# A nanobody against an EthD domain-containing protein

Our target was an EthD domain-containing protein from Pseudomonadota: MYMVAFCYPNGEARKFDYEHLVNRHLPLGVGLTHKHLEIKPLKIVAYFPVHGPNNKEDSSPYSAITNVYFEKKEEAEKFLGLFDVEEAARLLSEDFPNYTPGPPSVLMARVTEITDMDALVDQFVQTQ

Our starting nanobody, numbered sequentially like the target, was: QVKLEESGGGLVQAGGSLRLSCAASGSLSKFFWVGWFRQAPGKEREFVADIGKSERVKYYADSVKGRFTIYRDNYKNTVYLQMNSLKPEDTAVYYCNAQSMREAKSYWGQGTQVTVSS

Co-folded model of the target and the binder:
Amino acid sequence: MYMVAFCYPNGEARKFDYEHLVNRHLPLGVGLTHKHLEIKPLKIVAYFPVHGPNNKEDSSPYSAITNVYFEKKEEAEKFLGLFDVEEAARLLSEDFPNYTPGPPSVLMARVTEITDMDALVDQFVQTQ
Amino acid sequence: QVKLEESGGGLVQAGGSLRLSCAASGSLSKFFWVGWFRQAPGKEREFVADIGKSERVKYYADSVKGRFTIYRDNYKNTVYLQMNSLKPEDTAVYYCNAQSMREAKSYWGQGTQVTVSS
């Protein structure tokens, strides 16, 4: 499994608009991906940093992170090519100012999921 | 291989103006974002301005809004930063940055010095 992450900066005067991302930008992005590339993400996970009870200052470097997941590396690479498609590049870039105070940073990564915490606990116990 | 070349830095009196240029050795059309960062001595590199591929989308740091204008010259394949009403606080090395979405990475220029005397 592979993913492309979009890491949105913190804004000085302008705040990140979470509702616009979820309700407007993500449908636009997935729709253009399907229309031009004939692929769909497996899932999208959006992360909106929060402050703990004891942290009054924003220590997160990002306002939001959006992870877009694909089964195959080739699909993730093809998805990155969406920004070379004239219509998609135009529509996506024109929408960014509606919800983010600045452009996202982009990362592609291989994903490893670790879901059996009991197995990890058992491994630790067996070494004690 | 893409190289970014900054120019237009120099010495200027407070209240003066400078225009920075960022020219790529290859086509800037491959980059979704092209813009400027700056670094003053003993400080972290900070965002200044950015322009999107469509040229209609522009971002500015609050400290430069109303004074700086980013724009693209399609004739020269160059991104400019017009800096007006310069202040001593604007003294820094200014770096061009171009982000390739296809490569999921950024490219940096070598920097150009801007010095604003009081």

Every structure and outcome here was predicted, and none was measured.

## The CDR2 and CDR3 contacts

We began with Y to H at position 59 and R to Y at 102. One would expect this candidate to bind far more weakly than its parent, the starting design. The binder's Y59 had rested on the target's P97 and P101–P103, and its R102 had formed a salt bridge with the target's D84. The candidate could not be placed reliably, so its contacts were unknown.

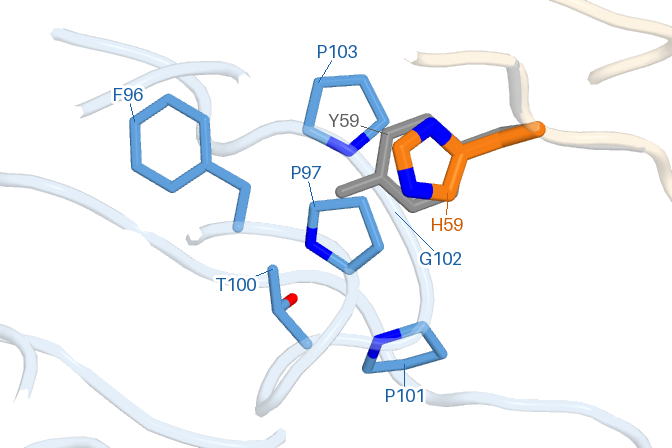
Y to H at 59, overlaid on the parent's pose near target P97 and P101–P103, with the old side chain gray, the new orange and the target blue. Dashes in these pictures mark polar contacts in a single prediction; the description keeps to bonds found in a majority of the models.

When Q to H at 99 was introduced with R to Y at 102, predicted binding weakened sharply. The binder's Q99 had hydrogen-bonded to the backbone of target P104, something a stiffer ring might struggle to copy, but no dependable pose emerged.

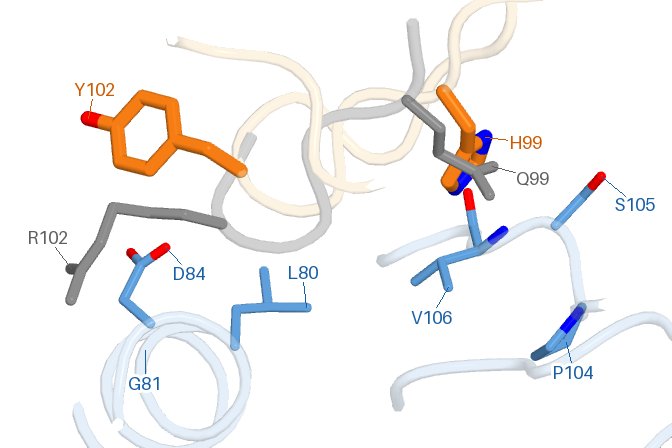
Q to H at 99 and R to Y at 102, near target D84 and P104.

With D to I at 50 and M to V at 101, the parent remained the better predicted binder. Position 50 still touched target P103. Methionine had reached both F83 and V106 on the target, while the shorter valine reached only F83. Backbone hydrogen bonds to target A13 and P104 also disappeared.

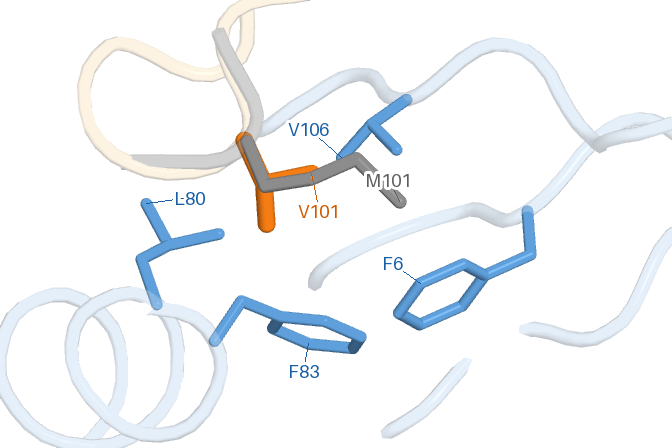
M to V at 101, near target F83 and V106.

Swapping V to A at 57 and M to L at 101 gave modelled binding far below the parent's. Alanine offered less surface where valine had met target S93 and P97, and leucine branches where methionine is slender. Without a trustworthy pose, either remained a suspect.

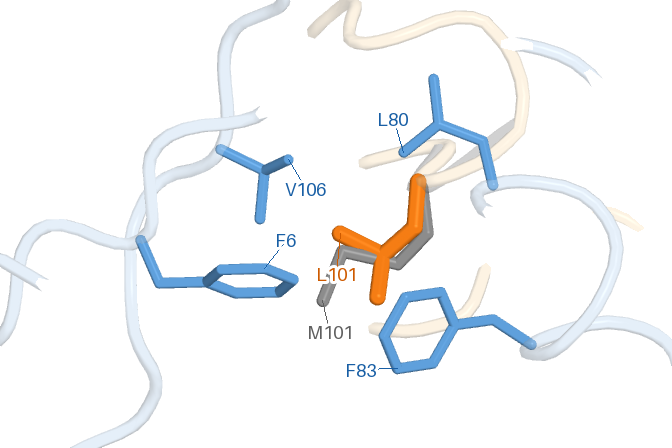
M to L at 101, near target F83 and V106.

The candidate with D to S at 50 and R to F at 102 was predicted to bind much less tightly. The old side chains had touched target P103 and D84. Phenylalanine cannot form a salt bridge, but the uncertain placement left the cause open.

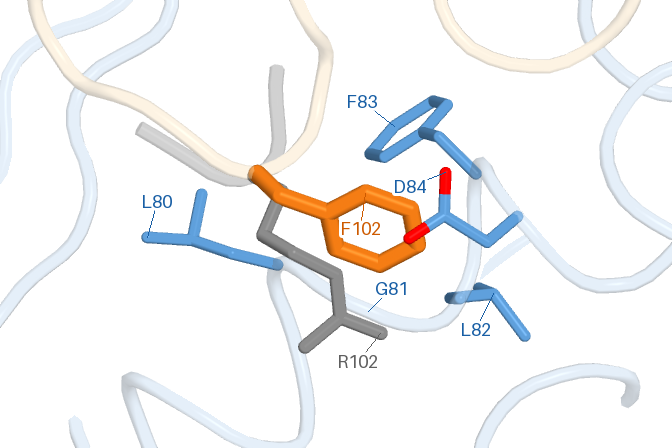
R to F at 102, overlaid on the parent's pose near target F83 and D84.

## The aromatic side chains of CDR1 and CDR2

Next came F to V at 32, W to Y at 33 and Y to Q at 59, together a worse predicted binder than the parent. The original rings had covered the target's F83, F96 and nearby prolines. Each replacement was smaller, plausibly reducing that cover, though no clear pose was found.

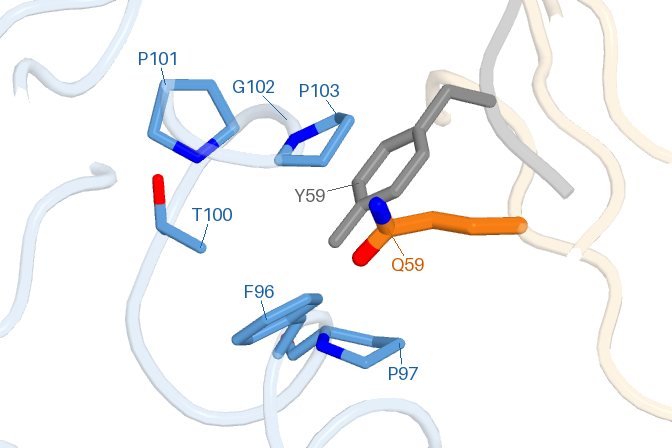
Y to Q at 59, near target P97 and P101–P103.

With Y to L at 59 and A to T at 104, we would expect weaker binding. Leucine kept target P97 and P103 and found F96, but left P101 and G102. Threonine added target M108 to alanine's contacts. Meanwhile the binder's F32 lost target A89 and S93, so new contacts apparently failed to repay the old.

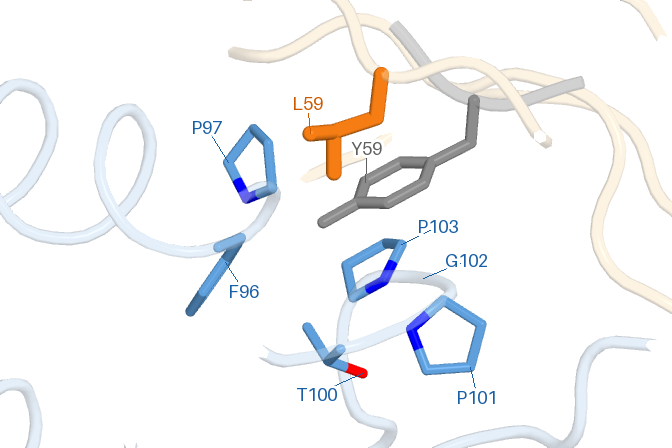
Y to L at 59, near target F96, P97 and P103.

Introducing S to T at 54, Y to R at 59 and R to N at 102 greatly weakened computed binding. Serine had only grazed target S93. A charged arginine seemed a poor substitute for a ring against prolines, but no reliable pose was available to check this.

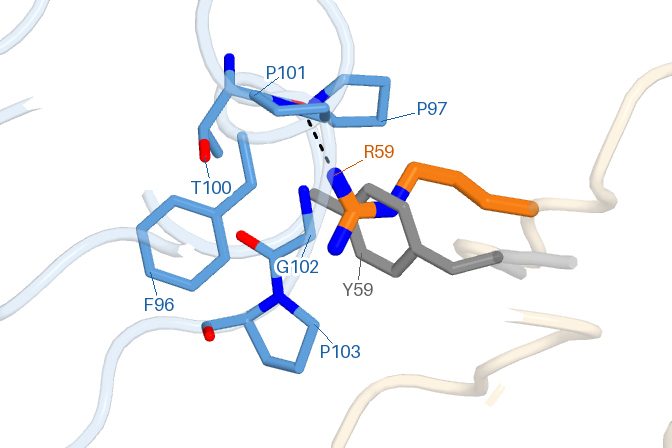
Y to R at 59, near target P97 and P101–P103.

Given F to M at 32 and M to L at 101, the parent was by far the better predicted binder. Both original residues had leaned on target F83, and the candidate had no convincing placement. Staying hydrophobic was apparently not enough.

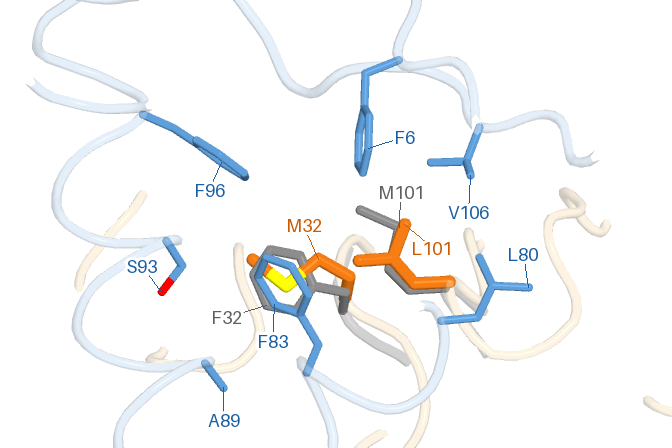
F to M at 32 and M to L at 101, near target F83, F96 and V106.

## Around the target's S93

We then saw S to F at 54, R to T at 56 and S to Q at 106. Their modelled binding far outperformed the parent's. Where serine had grazed target S93, phenylalanine lay against A89, R90 and S93, probably burying more helix surface. The binder's Q106 gained a hydrogen bond to target S105, which serine had not reached. Threonine gave up arginine's salt bridge with target E94. No swap could be credited alone, and all three entered the new parent.

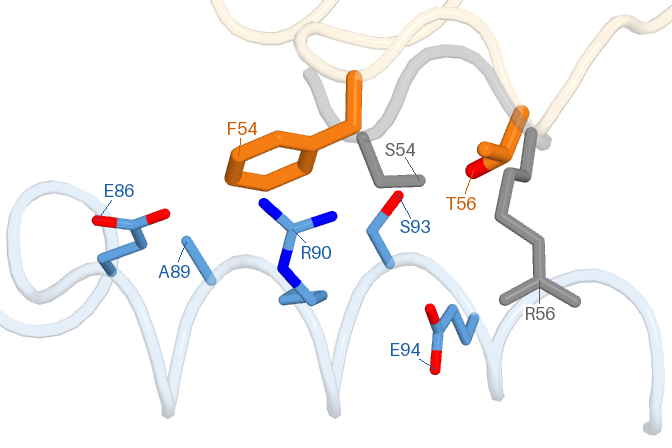
S to F at 54 and R to T at 56, near target A89, R90, S93 and E94.

The candidate with W to F at 33 and G to N at 52 was predicted to bind more tightly than that parent. The smaller ring kept target F96 and P103 and added S93. Asparagine, unlike glycine, supplied a side chain that hydrogen-bonded to the same serine. The binder's T56 now hydrogen-bonded to target E94, and its F54 reached target E86, suggesting a closer fit along the helix. Both swaps were carried forward.

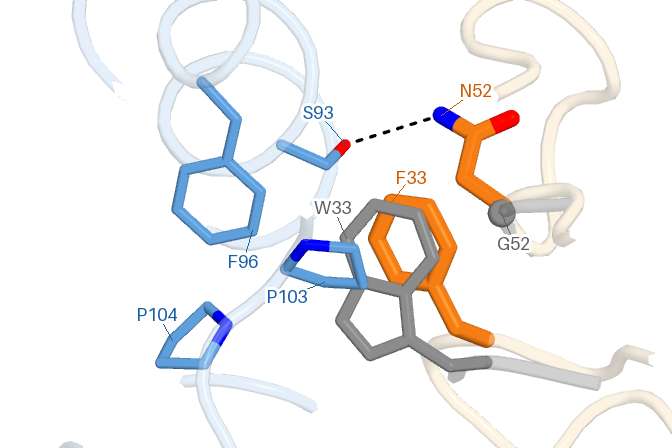
W to F at 33 and G to N at 52, near target S93, F96 and P103.

## The target's F96 and the P101–V106 stretch

Combining F to L at 33, D to G at 50 and Y to E at 59 gave a much worse predicted binder. Leucine held only target P103, and glycine lost a faint touch there. Glutamate shifted to target F96 and P97, giving up tyrosine's contact with P101–P103 and its hydrogen bond to the T100 backbone. This largely nonpolar surface probably preferred rings.

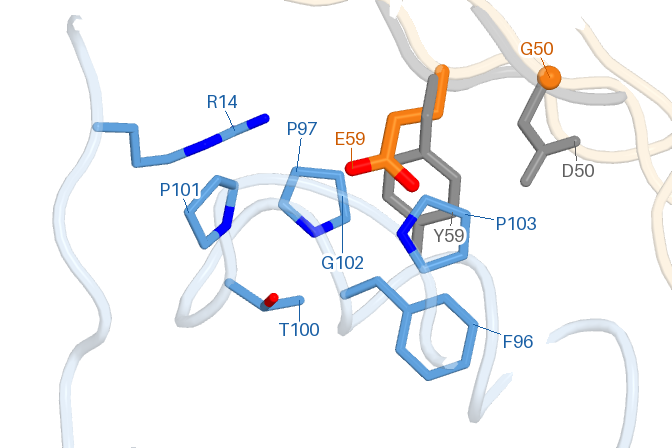
Y to E at 59 and D to G at 50, with the parent overlaid on the new pose near target F96, P97 and P103.

With F to W at 33, Q to N at 99 and A to F at 104, one would expect far weaker binding. Tryptophan lost target S93. Asparagine, a carbon shorter than glutamine, lost the backbone hydrogen bonds to target P104 and V106. Phenylalanine pressed on target L80 and V106–M108, which alanine had only brushed, without rescuing the combination.

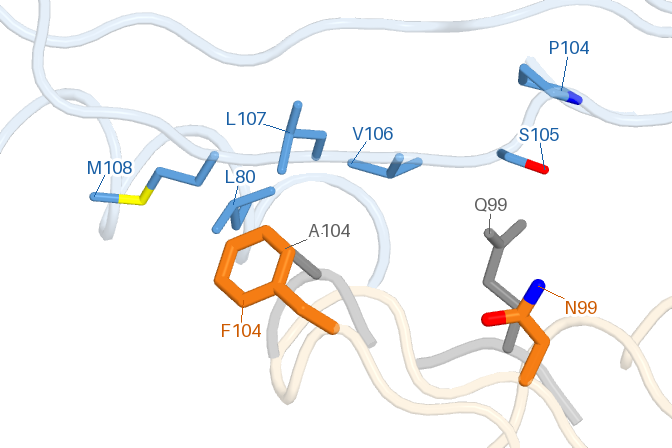
A to F at 104 and Q to N at 99, near target L80, P104 and V106.

When F to Y at 33, F to P at 54 and T to V at 56 were introduced, predicted binding fell steeply. Tyrosine left target S93 and F96, touching P103 and P104. Proline kept only target A89, and valine, lacking a hydroxyl, lost the bond to target E94. A new salt bridge from binder K53 to target D84 apparently could not compensate.

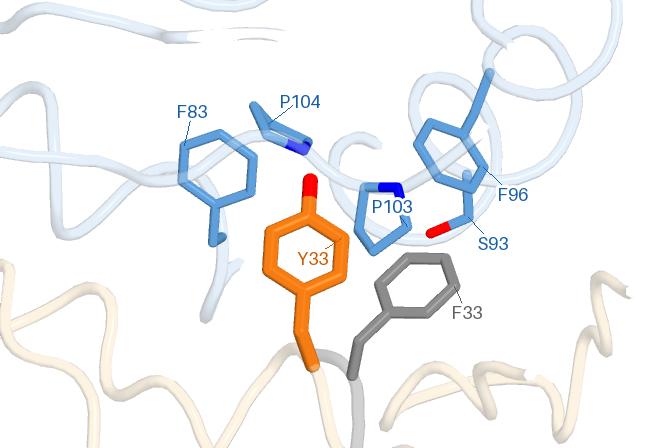
F to Y at 33, near target F96, P103 and P104.

## CDR1 and the target's helical face

With F to L at 32 and R to I at 102, the parent was about matched in predicted binding, and stayed. Leucine lost target F96 but kept F83, A89 and S93. Isoleucine traded the salt bridge for packing against target F83 and D84. So that bridge, removed in several earlier candidates, appeared dispensable here.

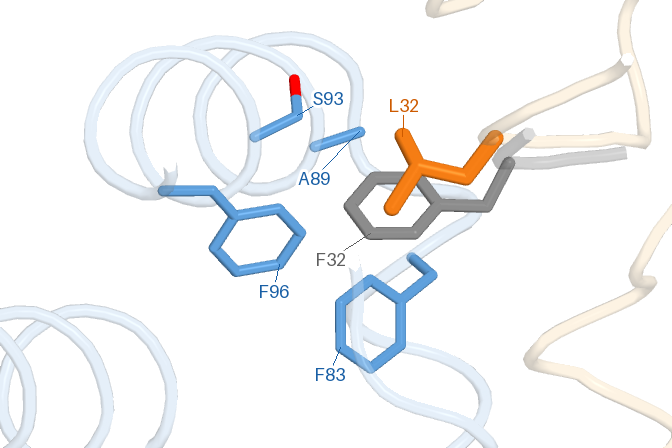
F to L at 32, near target F83, A89, S93 and F96.

Swapping Y to H at 59 and S to F at 100 left modelled binding far below the parent's. Histidine hydrogen-bonded to the backbone of target S93 instead of T100, and left P101 and G102. Phenylalanine found no lasting contact where serine had brushed target V106. The binder's T56 also lost its bond to target E94, suggesting a wider disturbance.

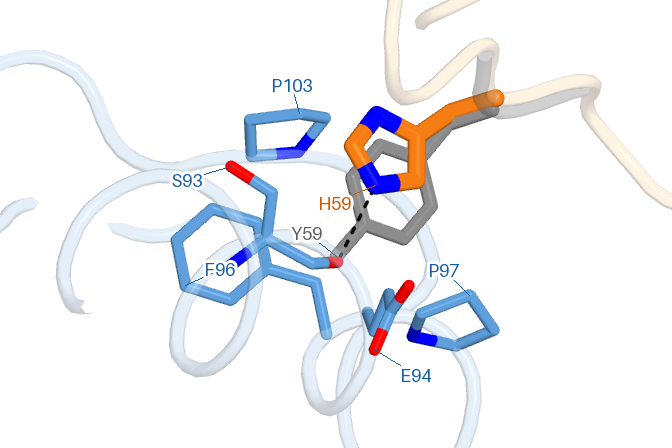
Y to H at 59, with the parent overlaid on the new pose near target S93, P97 and P103.

The candidate with F to L at 32 and R to M at 102 was predicted to bind about as tightly as the parent, which was kept. Leucine again lost only target F96. Methionine touched target D84 without a charge, perhaps standing in for arginine's nonpolar stem.

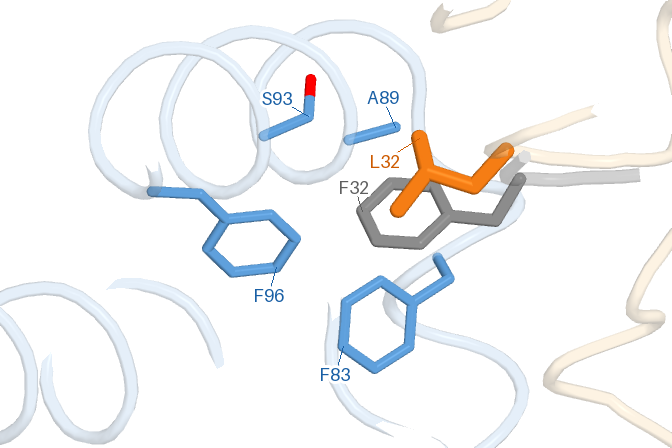
F to L at 32, near target F83, A89, S93 and F96.

Pairing F to L at 32 with F to P at 33 gave a worse predicted binder. Leucine kept target F83 and S93, while proline kept only P103, so neither covered F96. Since leucine had been tolerated in other pairings, proline was the likelier cause.

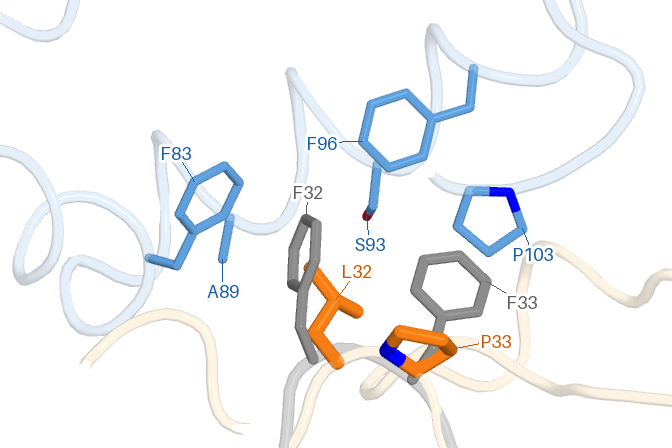
F to L at 32 and F to P at 33, near target F83, S93, F96 and P103.

## The interface as a whole

The best design carried W to F at 33, G to N at 52, S to F at 54, R to T at 56 and S to Q at 106. It had a confidently modelled interface and was predicted to bind far better than the start.

Its sequence was: QVKLEESGGGLVQAGGSLRLSCAASGSLSKFFFVGWFRQAPGKEREFVADINKFETVKYYADSVKGRFTIYRDNYKNTVYLQMNSLKPEDTAVYYCNAQSMREAKQYWGQGTQVTVSS

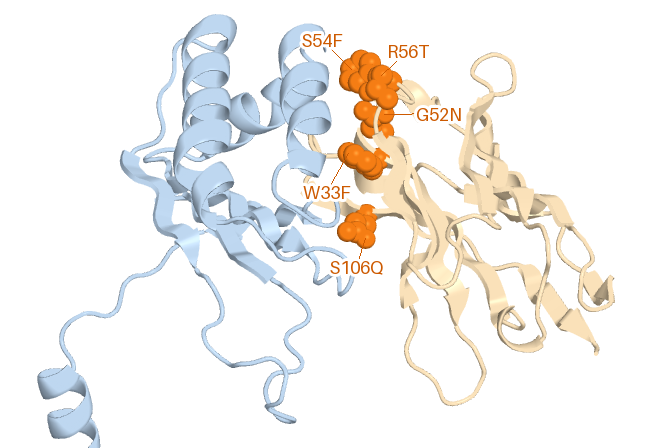
The final complex, with the target pale blue, the binder pale orange and side chains differing from the start as orange spheres.

So what did this target want? The predictions favored rings on its helices and prolines: the binder's F33 on target F96 and P103, F54 on target A89 and R90, and Y59 on target P101–P103. They favored a slender M101 against target F83 and V106, and V57 beside target P97. Neutral polar side chains completed the fit, with binder N52, T56, Q99 and Q106 hydrogen-bonding to target S93, E94, the P104 and V106 backbone, and S105, respectively.

Positions 32 and 102 had some latitude, accepting leucine at the former paired with isoleucine or methionine at the latter. Because swaps always came in groups, the warnings were tentative: the predictions favored not replacing Y59, Q99 or M101, not altering F33, and not leaving the target's F96 uncovered by CDR1.